The target is MazF, an mRNA interferase from Halobacteria, and the binder is a nanobody; residues are numbered sequentially along each chain as shown.

Target sequence: MQVRRGDIVIVDLSPTKGSEQQGTNRPCVVIQNDVGNRNSPTTIIAPFTKQYNPDNTYPFEVEVLASNTSLNQDSVADLSQIRVVDINKGVKTNIGSVPSARMAKIDTAIKTSLGL

Starting nanobody: QVQLQESGGGLVQAGGSLRLSCAASGRTLSNYLLGWFRQAPGKEREFVATISPSGDSPYYTDSVKGRFTISRDNAKNTVYLQMNSLKPDDTAVYYCAAFGINEDGKEVVVDLVYWGQGTQVTVSS

The two are predicted to dock like this:
Amino acid sequence: MQVRRGDIVIVDLSPTKGSEQQGTNRPCVVIQNDVGNRNSPTTIIAPFTKQYNPDNTYPFEVEVLASNTSLNQDSVADLSQIRVVDINKGVKTNIGSVPSARMAKIDTAIKTSLGL
Amino acid sequence: QVQLQESGGGLVQAGGSLRLSCAASGRTLSNYLLGWFRQAPGKEREFVATISPSGDSPYYTDSVKGRFTISRDNAKNTVYLQMNSLKPDDTAVYYCAAFGINEDGKEVVVDLVYWGQGTQVTVSS
Repeated sequence: MQVRRGDIVIVDLSPTKGSEQQGTNRPCVVIQNDVGNRNSPTTIIAPFTKQYNPDNTYPFEVEVLASNTSLNQDSVADLSQIRVVDINKGVKTNIGSVPSARMAKIDTAIKTSLGL
Repeated sequence: QVQLQESGGGLVQAGGSLRLSCAASGRTLSNYLLGWFRQAPGKEREFVATISPSGDSPYYTDSVKGRFTISRDNAKNTVYLQMNSLKPDDTAVYYCAAFGINEDGKEVVVDLVYWGQGTQVTVSS
């Protein structure tokens, strides 16, 4: 499977403590650059979470509306929860992409989350 | 219990058009994200188009934008893909899919995924 930066992907993010535990599949945005995505077995993602307060989001949260994406509800990309995942084992499928304007805000949120 | 059945595939000349349909049985999918995916010979399955439950928010991969139109008819429990200006590179098995996206606490989760069996689209030069 090949992924691109800005893709919305379904990822198994369950804790891997036992071989038979059911995972929790979550929509995530791919934030790794595409050189890495083509040449590495892993990528970097941030999960979507429930939009708690649309008038007061944290600097590391980027609002992504249901009207703007393939998600069926308003969500935030949580750039405080970035993770490395194996593309073939962890990424189940692509379901859409984040609009370019929202990716620019995601870029800023990544810098904020990492203290850059 | 849920079955997705694609139809409308076939052989078509480059520049031609096809309309794919995917009918769901066993459950109403009006609250599901629906989509079309494709797998060409020797390639991985790729996203083609998705459409929100309301039908108001379609999304397309770049290579089909402007040529393909996804739509849904919730009363008929059916999703469609209108494919215009077909190219040989569009040759693939086309799959429809349905995704249940819900909440678990603060987390957004995908709790149900259904796939169709696929329909072949072949575009001759």

Every structure here, and every verdict on whether a change raises, lowers or preserves binding, is computed, not measured.

## I101→F / V108→L

What happens if two aliphatic residues in the binder's CDR3 both grow larger, I101→F and V108→L? This mutant ranks better than the starting design, so both edits are carried forward as the current lead. I101 packs on the target's L71 and N72, and F101 still does, though its backbone hydrogen bond to N72 is gone. L108 keeps V108's backbone hydrogen bond to R26 and its packing on P27, trading F48 and T49 for Q73. Larger nonpolar side chains probably suit this surface, but the two edits arrive together and cannot be ranked against each other.

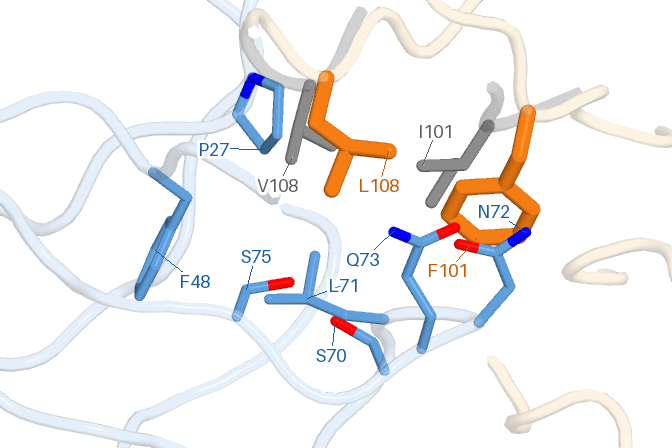
Close-up of I101→F and V108→L, with the old side chains in gray, the new ones in orange and target residues including P27, L71, N72 and Q73 in blue. Dashes in these pictures mark polar contacts in a single prediction; the text follows the consensus of the predictions, so the two can differ.

## G105→E / V110→Q

Can CDR3 take more polarity, with G105→E adding a negative charge and V110→Q replacing a nonpolar side chain with an amide? The mutant is predicted to bind far more weakly, and the current lead stays. In that lead, G105 only grazes the target's K50, while V110 packs on I10 and P27 and pairs backbone to backbone with N25. The mutant has no reliably predicted placement, so there are no new contacts to compare. Putting a polar amide against I10 and P27 is a plausible cost, but the pair leaves the blame unassigned.

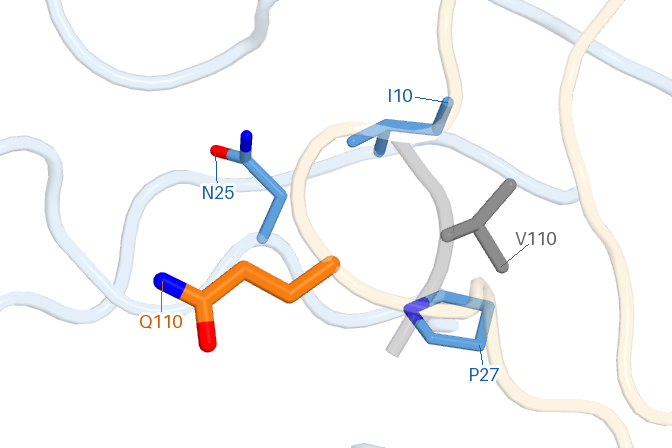
Close-up of V110→Q, with the mutant laid onto the earlier design's pose and the target's I10, N25 and P27 drawn.

## T50→N

In CDR2, is a longer side chain with more hydrogen-bonding capacity an advantage at T50→N? The mutant ranks worse, and the current lead is unchanged. T50 packs on the target's I95 and its side chain hydrogen-bonds to that residue's backbone. N50 keeps both contacts and adds a bond to the backbone of N94. Around it, however, F47 loses its packing on N94, Y59 loses S97, and S57 loses its bond to the backbone of S67. The larger asparagine may disturb its neighbors, so that one extra hydrogen bond doesn't repay the losses.

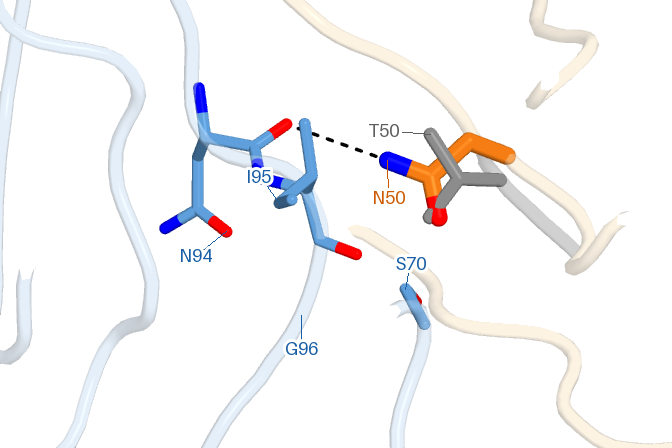
Close-up of T50→N, with the target's S70, N94, I95 and G96 drawn.

## E103→F

E103 in CDR3 forms a salt bridge with a lysine of the target. What if that charge gives way to an aromatic ring, E103→F? The mutant ranks far better and becomes the current lead. E103 touches only K50, whereas F103 packs on T49, K50, Q73 and S75. Elsewhere, N31 and F101 gain backbone hydrogen bonds to N72, while S57 loses its contacts with S67 and T69. A broad ring probably gains more by covering several residues than the glutamate gains from a single charge pair.

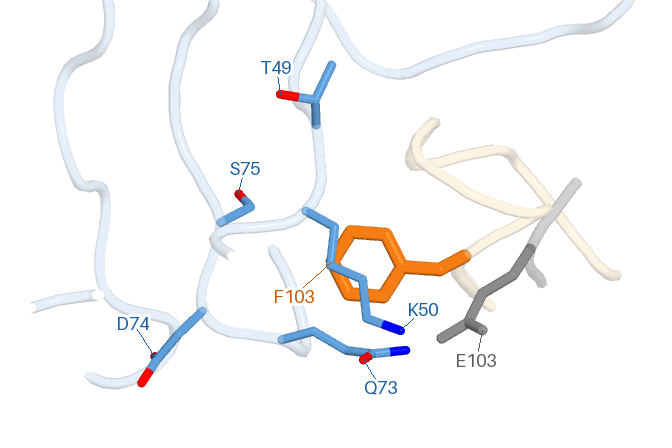
Close-up of E103→F, with the target's T49, K50, Q73, D74 and S75 drawn.

## S52→N

Does a slightly larger polar residue matter in CDR2, at S52→N? Hardly: the mutant ranks about level with the current lead, which is kept. S52 lightly touches the target's T69, and N52 reaches A66, S67, T69 and S70 just as lightly. Swapping one small polar side chain for another at the margin of the contact is predicted to be harmless, presumably because neither one is doing much there.

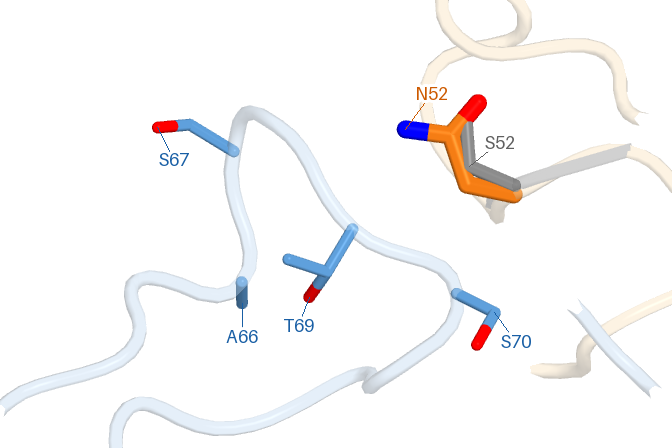
Close-up of S52→N, with the target's A66, S67, T69 and S70 drawn.

## L33→R

L33 sits in CDR1. Could a long, positively charged side chain, L33→R, do more there? The mutant is predicted to bind far more weakly, and the current lead stays. L33 packs on the target's S70 and I95. R33 holds on to S70 and gains side-chain hydrogen bonds to the backbones of T69, S70 and L71, but gives up I95. T50 also loses its packing on I95, Y59 its hydrogen bond to D7, and L108 its packing on L71. A charged group is probably a poor substitute for leucine beside isoleucine, even with new hydrogen bonds.

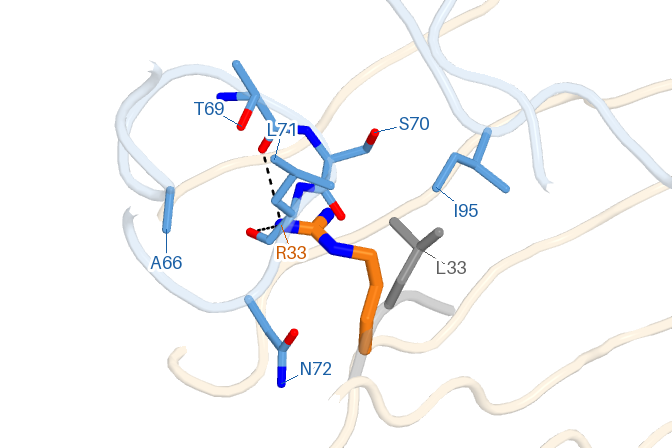
Close-up of L33→R, with target residues including T69, S70, L71 and I95 drawn.

## L33→F / L108→F

If size and nonpolar character are useful, do two more rings help, L33→F in CDR1 and L108→F in CDR3? This mutant underperforms in silico by a large margin, and neither edit is kept. In the current lead, L33 packs on the target's S70 and I95, while L108 packs on P27, F48 and L71 and makes backbone hydrogen bonds to R26 and F48. The predicted complex does not settle, so the new contacts are unknown. The rings may be too bulky for one or both places, but the pair cannot say which.

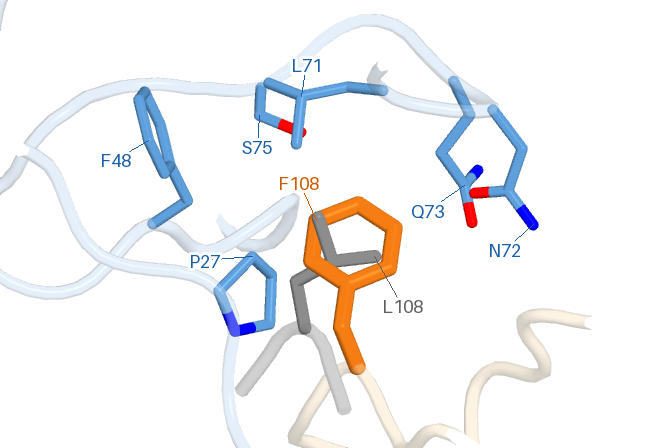
Close-up of L108→F, with target residues including P27, F48, L71 and Q73 drawn.

## S52→E / Y59→F

In CDR2, what follows from giving position 52 a negative charge, S52→E, while removing a tyrosine's hydroxyl, Y59→F? The mutant ranks about the same, and the current lead is retained. E52 now packs on the target's T69, which S52 merely brushes. F59 loses the side-chain hydrogen bonds to D7 and N94 but still packs on N94, I95, G96 and S97. The ring may matter more than the hydroxyl, although a small gain at 52 could be masking a loss at 59.

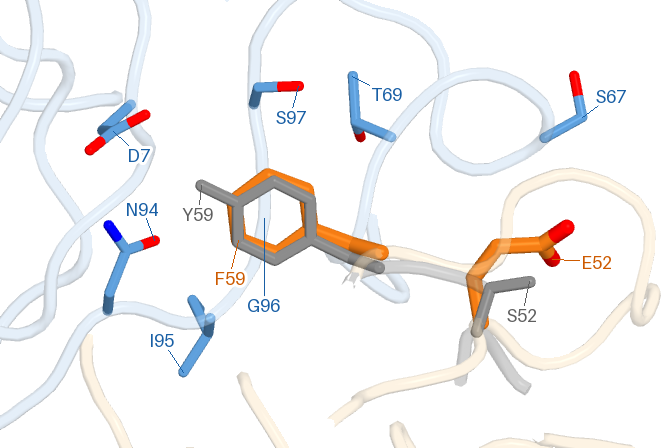
Close-up of S52→E and Y59→F, with target residues including D7, T69, N94, I95 and S97 drawn.

## F99→L

How much does the ring matter at F99→L in CDR3, where one nonpolar residue replaces another? The mutant ranks far worse, so F99 remains in the current lead. F99 only skims the target's T93, and L99 has no lasting contact at all. Other losses accompany it: Y59's hydrogen bond to D7, K106's packing on Y52 and L108's backbone bond to R26. So slight a direct contact doesn't explain so large a drop; perhaps the ring helps hold CDR3 in shape.

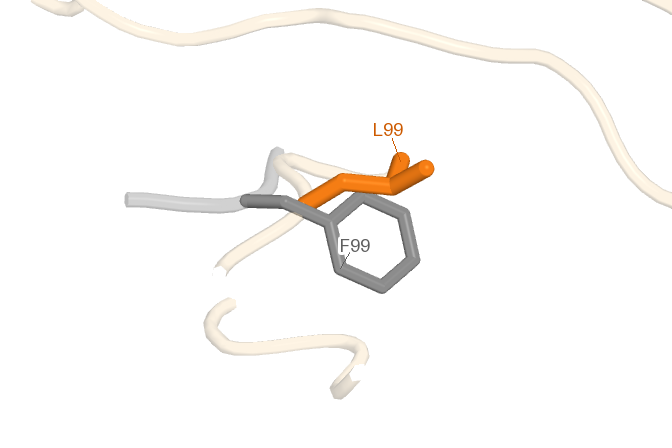
Close-up of F99→L, with the old binder laid onto the new pose and no target residue near enough to be drawn.

## F103→L

Is it the ring at 103 that counts, or would any nonpolar side chain serve, as in F103→L? The mutant ranks worse, and the current lead keeps its phenylalanine. F103 packs on the target's T49, K50, Q73 and S75, but L103 reaches only K50. N31 and F101 lose their backbone hydrogen bonds to N72, and N102 loses its bond to Q73. Leucine is nonpolar too, so the ring's greater reach is the likelier difference.

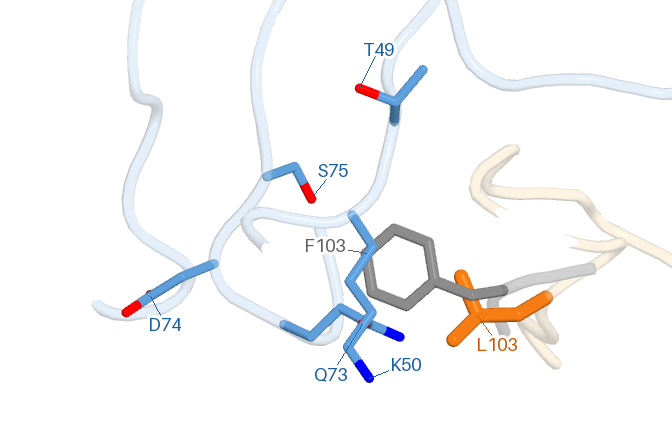
Close-up of F103→L, with the target's T49, K50, Q73, D74 and S75 drawn.

## F101→V / F103→D

What if both CDR3 rings go, one to a small aliphatic residue, F101→V, and one to an acid, F103→D? The mutant is predicted to be harmful to binding, and strongly so; the current lead stands. F101 packs on the target's I10, P27, N72 and I95, with backbone hydrogen bonds to N72 and Q73, while F103 covers T49, K50, Q73 and S75. No dependable pose emerges for the mutant. Losing two broad nonpolar surfaces at once is a reasonable explanation, but the shares are unknown.

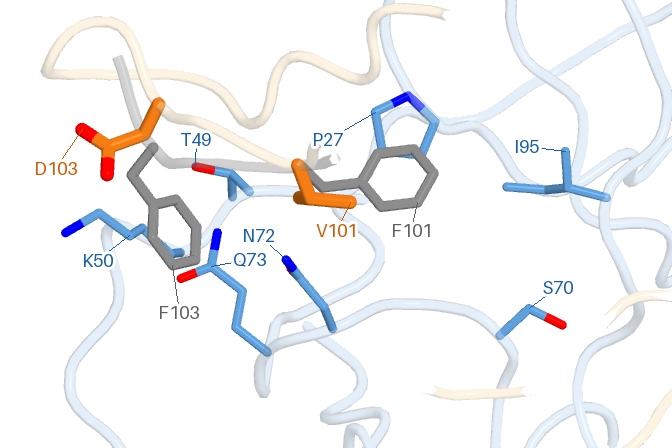
Close-up of F101→V and F103→D, with target residues including P27, K50, N72, Q73 and I95 drawn.

## F103→D / L108→D

Since the target offers positive charge nearby, could two acids in CDR3 exploit it, F103→D and L108→D? This mutant ranks far lower, and the current lead is unchanged. D103 does form a salt bridge with the target's K50, but the packing on T49, Q73 and S75 disappears. D108 only grazes R26 and K50, where L108 packs on P27, F48 and L71 and makes backbone hydrogen bonds to R26 and F48. The new charge pair probably cannot offset so much lost nonpolar contact.

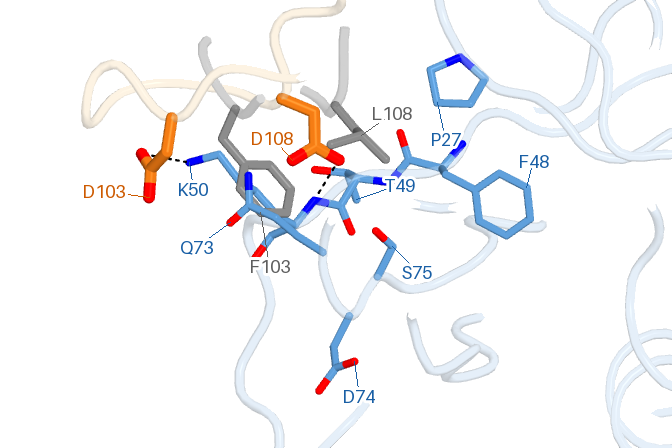
Close-up of F103→D and L108→D, with target residues including P27, F48, K50 and Q73 drawn.

## N102→D / F103→E

Does the longer acid fare differently with another beside it, N102→D and F103→E, both in CDR3? The mutant is predicted to bind far more weakly and is set aside. E103 only brushes the target's K50, in place of F103's four-residue packing. D102 makes a backbone hydrogen bond to K50, but N102's bond to Q73 is lost. The edit at 103 alone would undo the earlier E103→F gain, so it could account for the drop; what N102→D contributes is unclear.

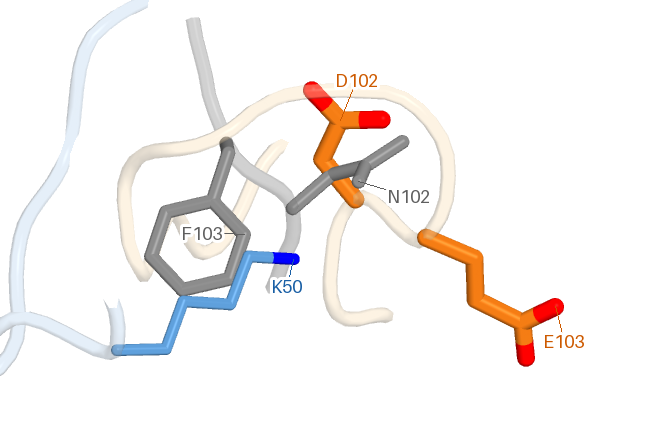
Close-up of N102→D and F103→E, with the old binder laid onto the new pose and the target's K50 drawn.

## S57→V

In CDR2, what does trading a small hydroxyl for a small nonpolar side chain do, S57→V? The mutant outperforms the current lead in silico and replaces it, so V57 is carried forward. S57 lightly touches the target's S67, N68 and T69, whereas V57 packs properly on N68 and T69. N102 loses its hydrogen bond to Q73 and V109 its packing on T24, yet the balance is favorable. Valine's larger nonpolar surface probably makes the difference.

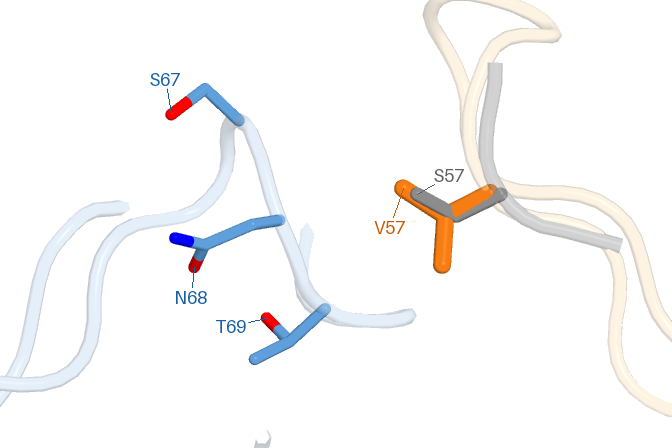
Close-up of S57→V, with the target's S67, N68 and T69 drawn.

## S52→L / Y59→I

Can CDR2 become more aliphatic still, with S52→L and Y59→I? The mutant ranks far worse, and the current lead holds. S52 barely meets the target's T69 and S70, while Y59 packs on N94, I95, G96 and S97 and hydrogen-bonds to D7 and N94. The mutant's pose cannot be predicted with confidence. Isoleucine lacks the ring that Y59→F preserved, which may be the larger problem, but leucine at 52 could share the blame.

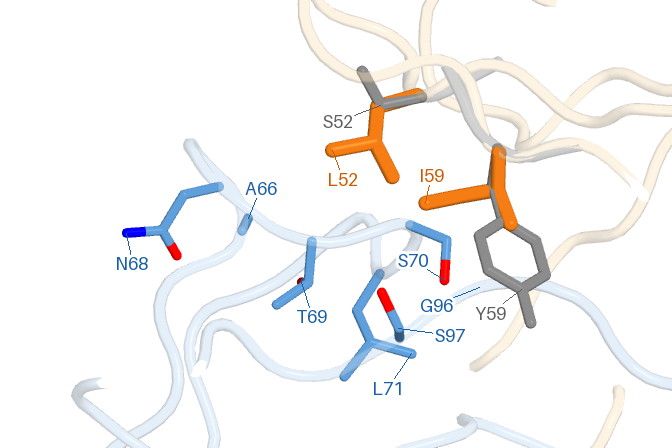
Close-up of S52→L and Y59→I, with the mutant laid onto the earlier design's pose and target residues including T69, S70, G96 and S97 drawn.

## F101→E

What does a lone negative charge do in CDR3, at F101→E? The mutant is predicted to bind far more weakly, and the current lead stays. F101 packs on the target's P27, N72 and I95 and makes backbone hydrogen bonds to N72 and Q73. With E101 the complex has no trustworthy pose. Here a single edit is responsible, and an acid is probably a poor replacement for a ring beside proline and isoleucine.

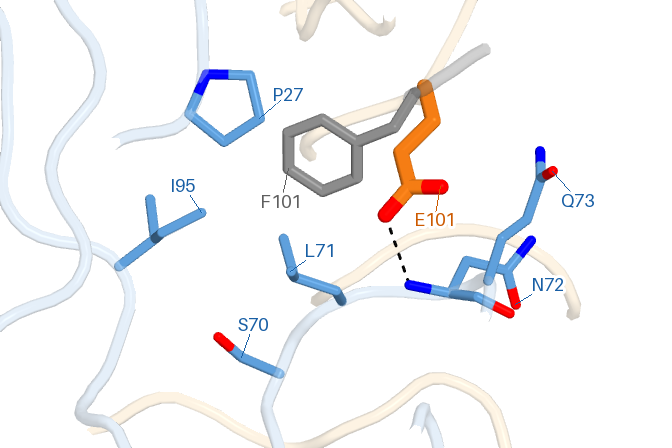
Close-up of F101→E, with target residues including P27, L71, N72, Q73 and I95 drawn.

## What this target wants from a binder

The best design overall carries I101→F, V108→L, E103→F and S57→V, and it is predicted to bind far more tightly than the start.

Final nanobody: QVQLQESGGGLVQAGGSLRLSCAASGRTLSNYLLGWFRQAPGKEREFVATISPSGDVPYYTDSVKGRFTISRDNAKNTVYLQMNSLKPDDTAVYYCAAFGFNFDGKELVVDLVYWGQGTQVTVSS

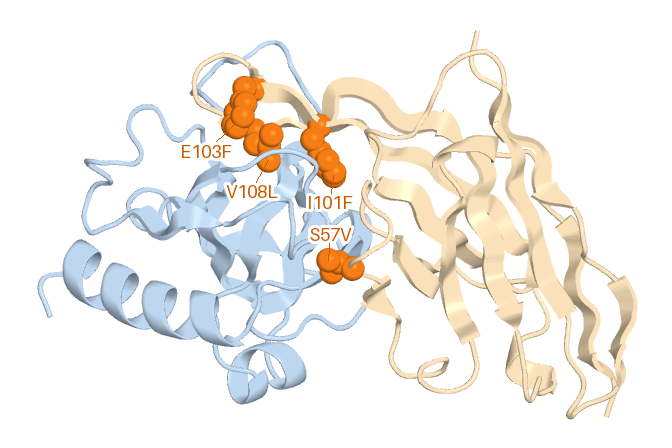
The whole final complex, with the target in pale blue, the binder in pale orange and the side chains that differ from the start as orange spheres.

The predictions favor a mostly nonpolar binding face, with CDR3 at its center. Position 103 has the clearest lesson: phenylalanine, spread over the target's T49, K50 and Q73, ranks above both leucine and glutamate, and aspartate appears only in failing pairs. Position 101 also favors phenylalanine, against P27, N72 and I95, and rejects glutamate. Position 99 wants its ring, for reasons the contacts only partly show. Leucine suits 108, beside P27, F48 and L71; phenylalanine and aspartate there each appear only in failing pairs.

In CDR1, position 33 favors leucine near S70 and I95, and arginine is a poor trade. In CDR2, threonine beats asparagine at 50, and valine beats serine at 57. Position 59 seems to need an aromatic ring more than a hydroxyl, though both tests there also changed 52. Position 52 itself tolerates asparagine, and apparently glutamate.

Charge still has a place at the edges: in the final model K106 pairs with the target's E61 and E107 with R26, though neither was varied. What the predictions advise against is giving up broad nonpolar contact for a single hydrogen bond or salt bridge.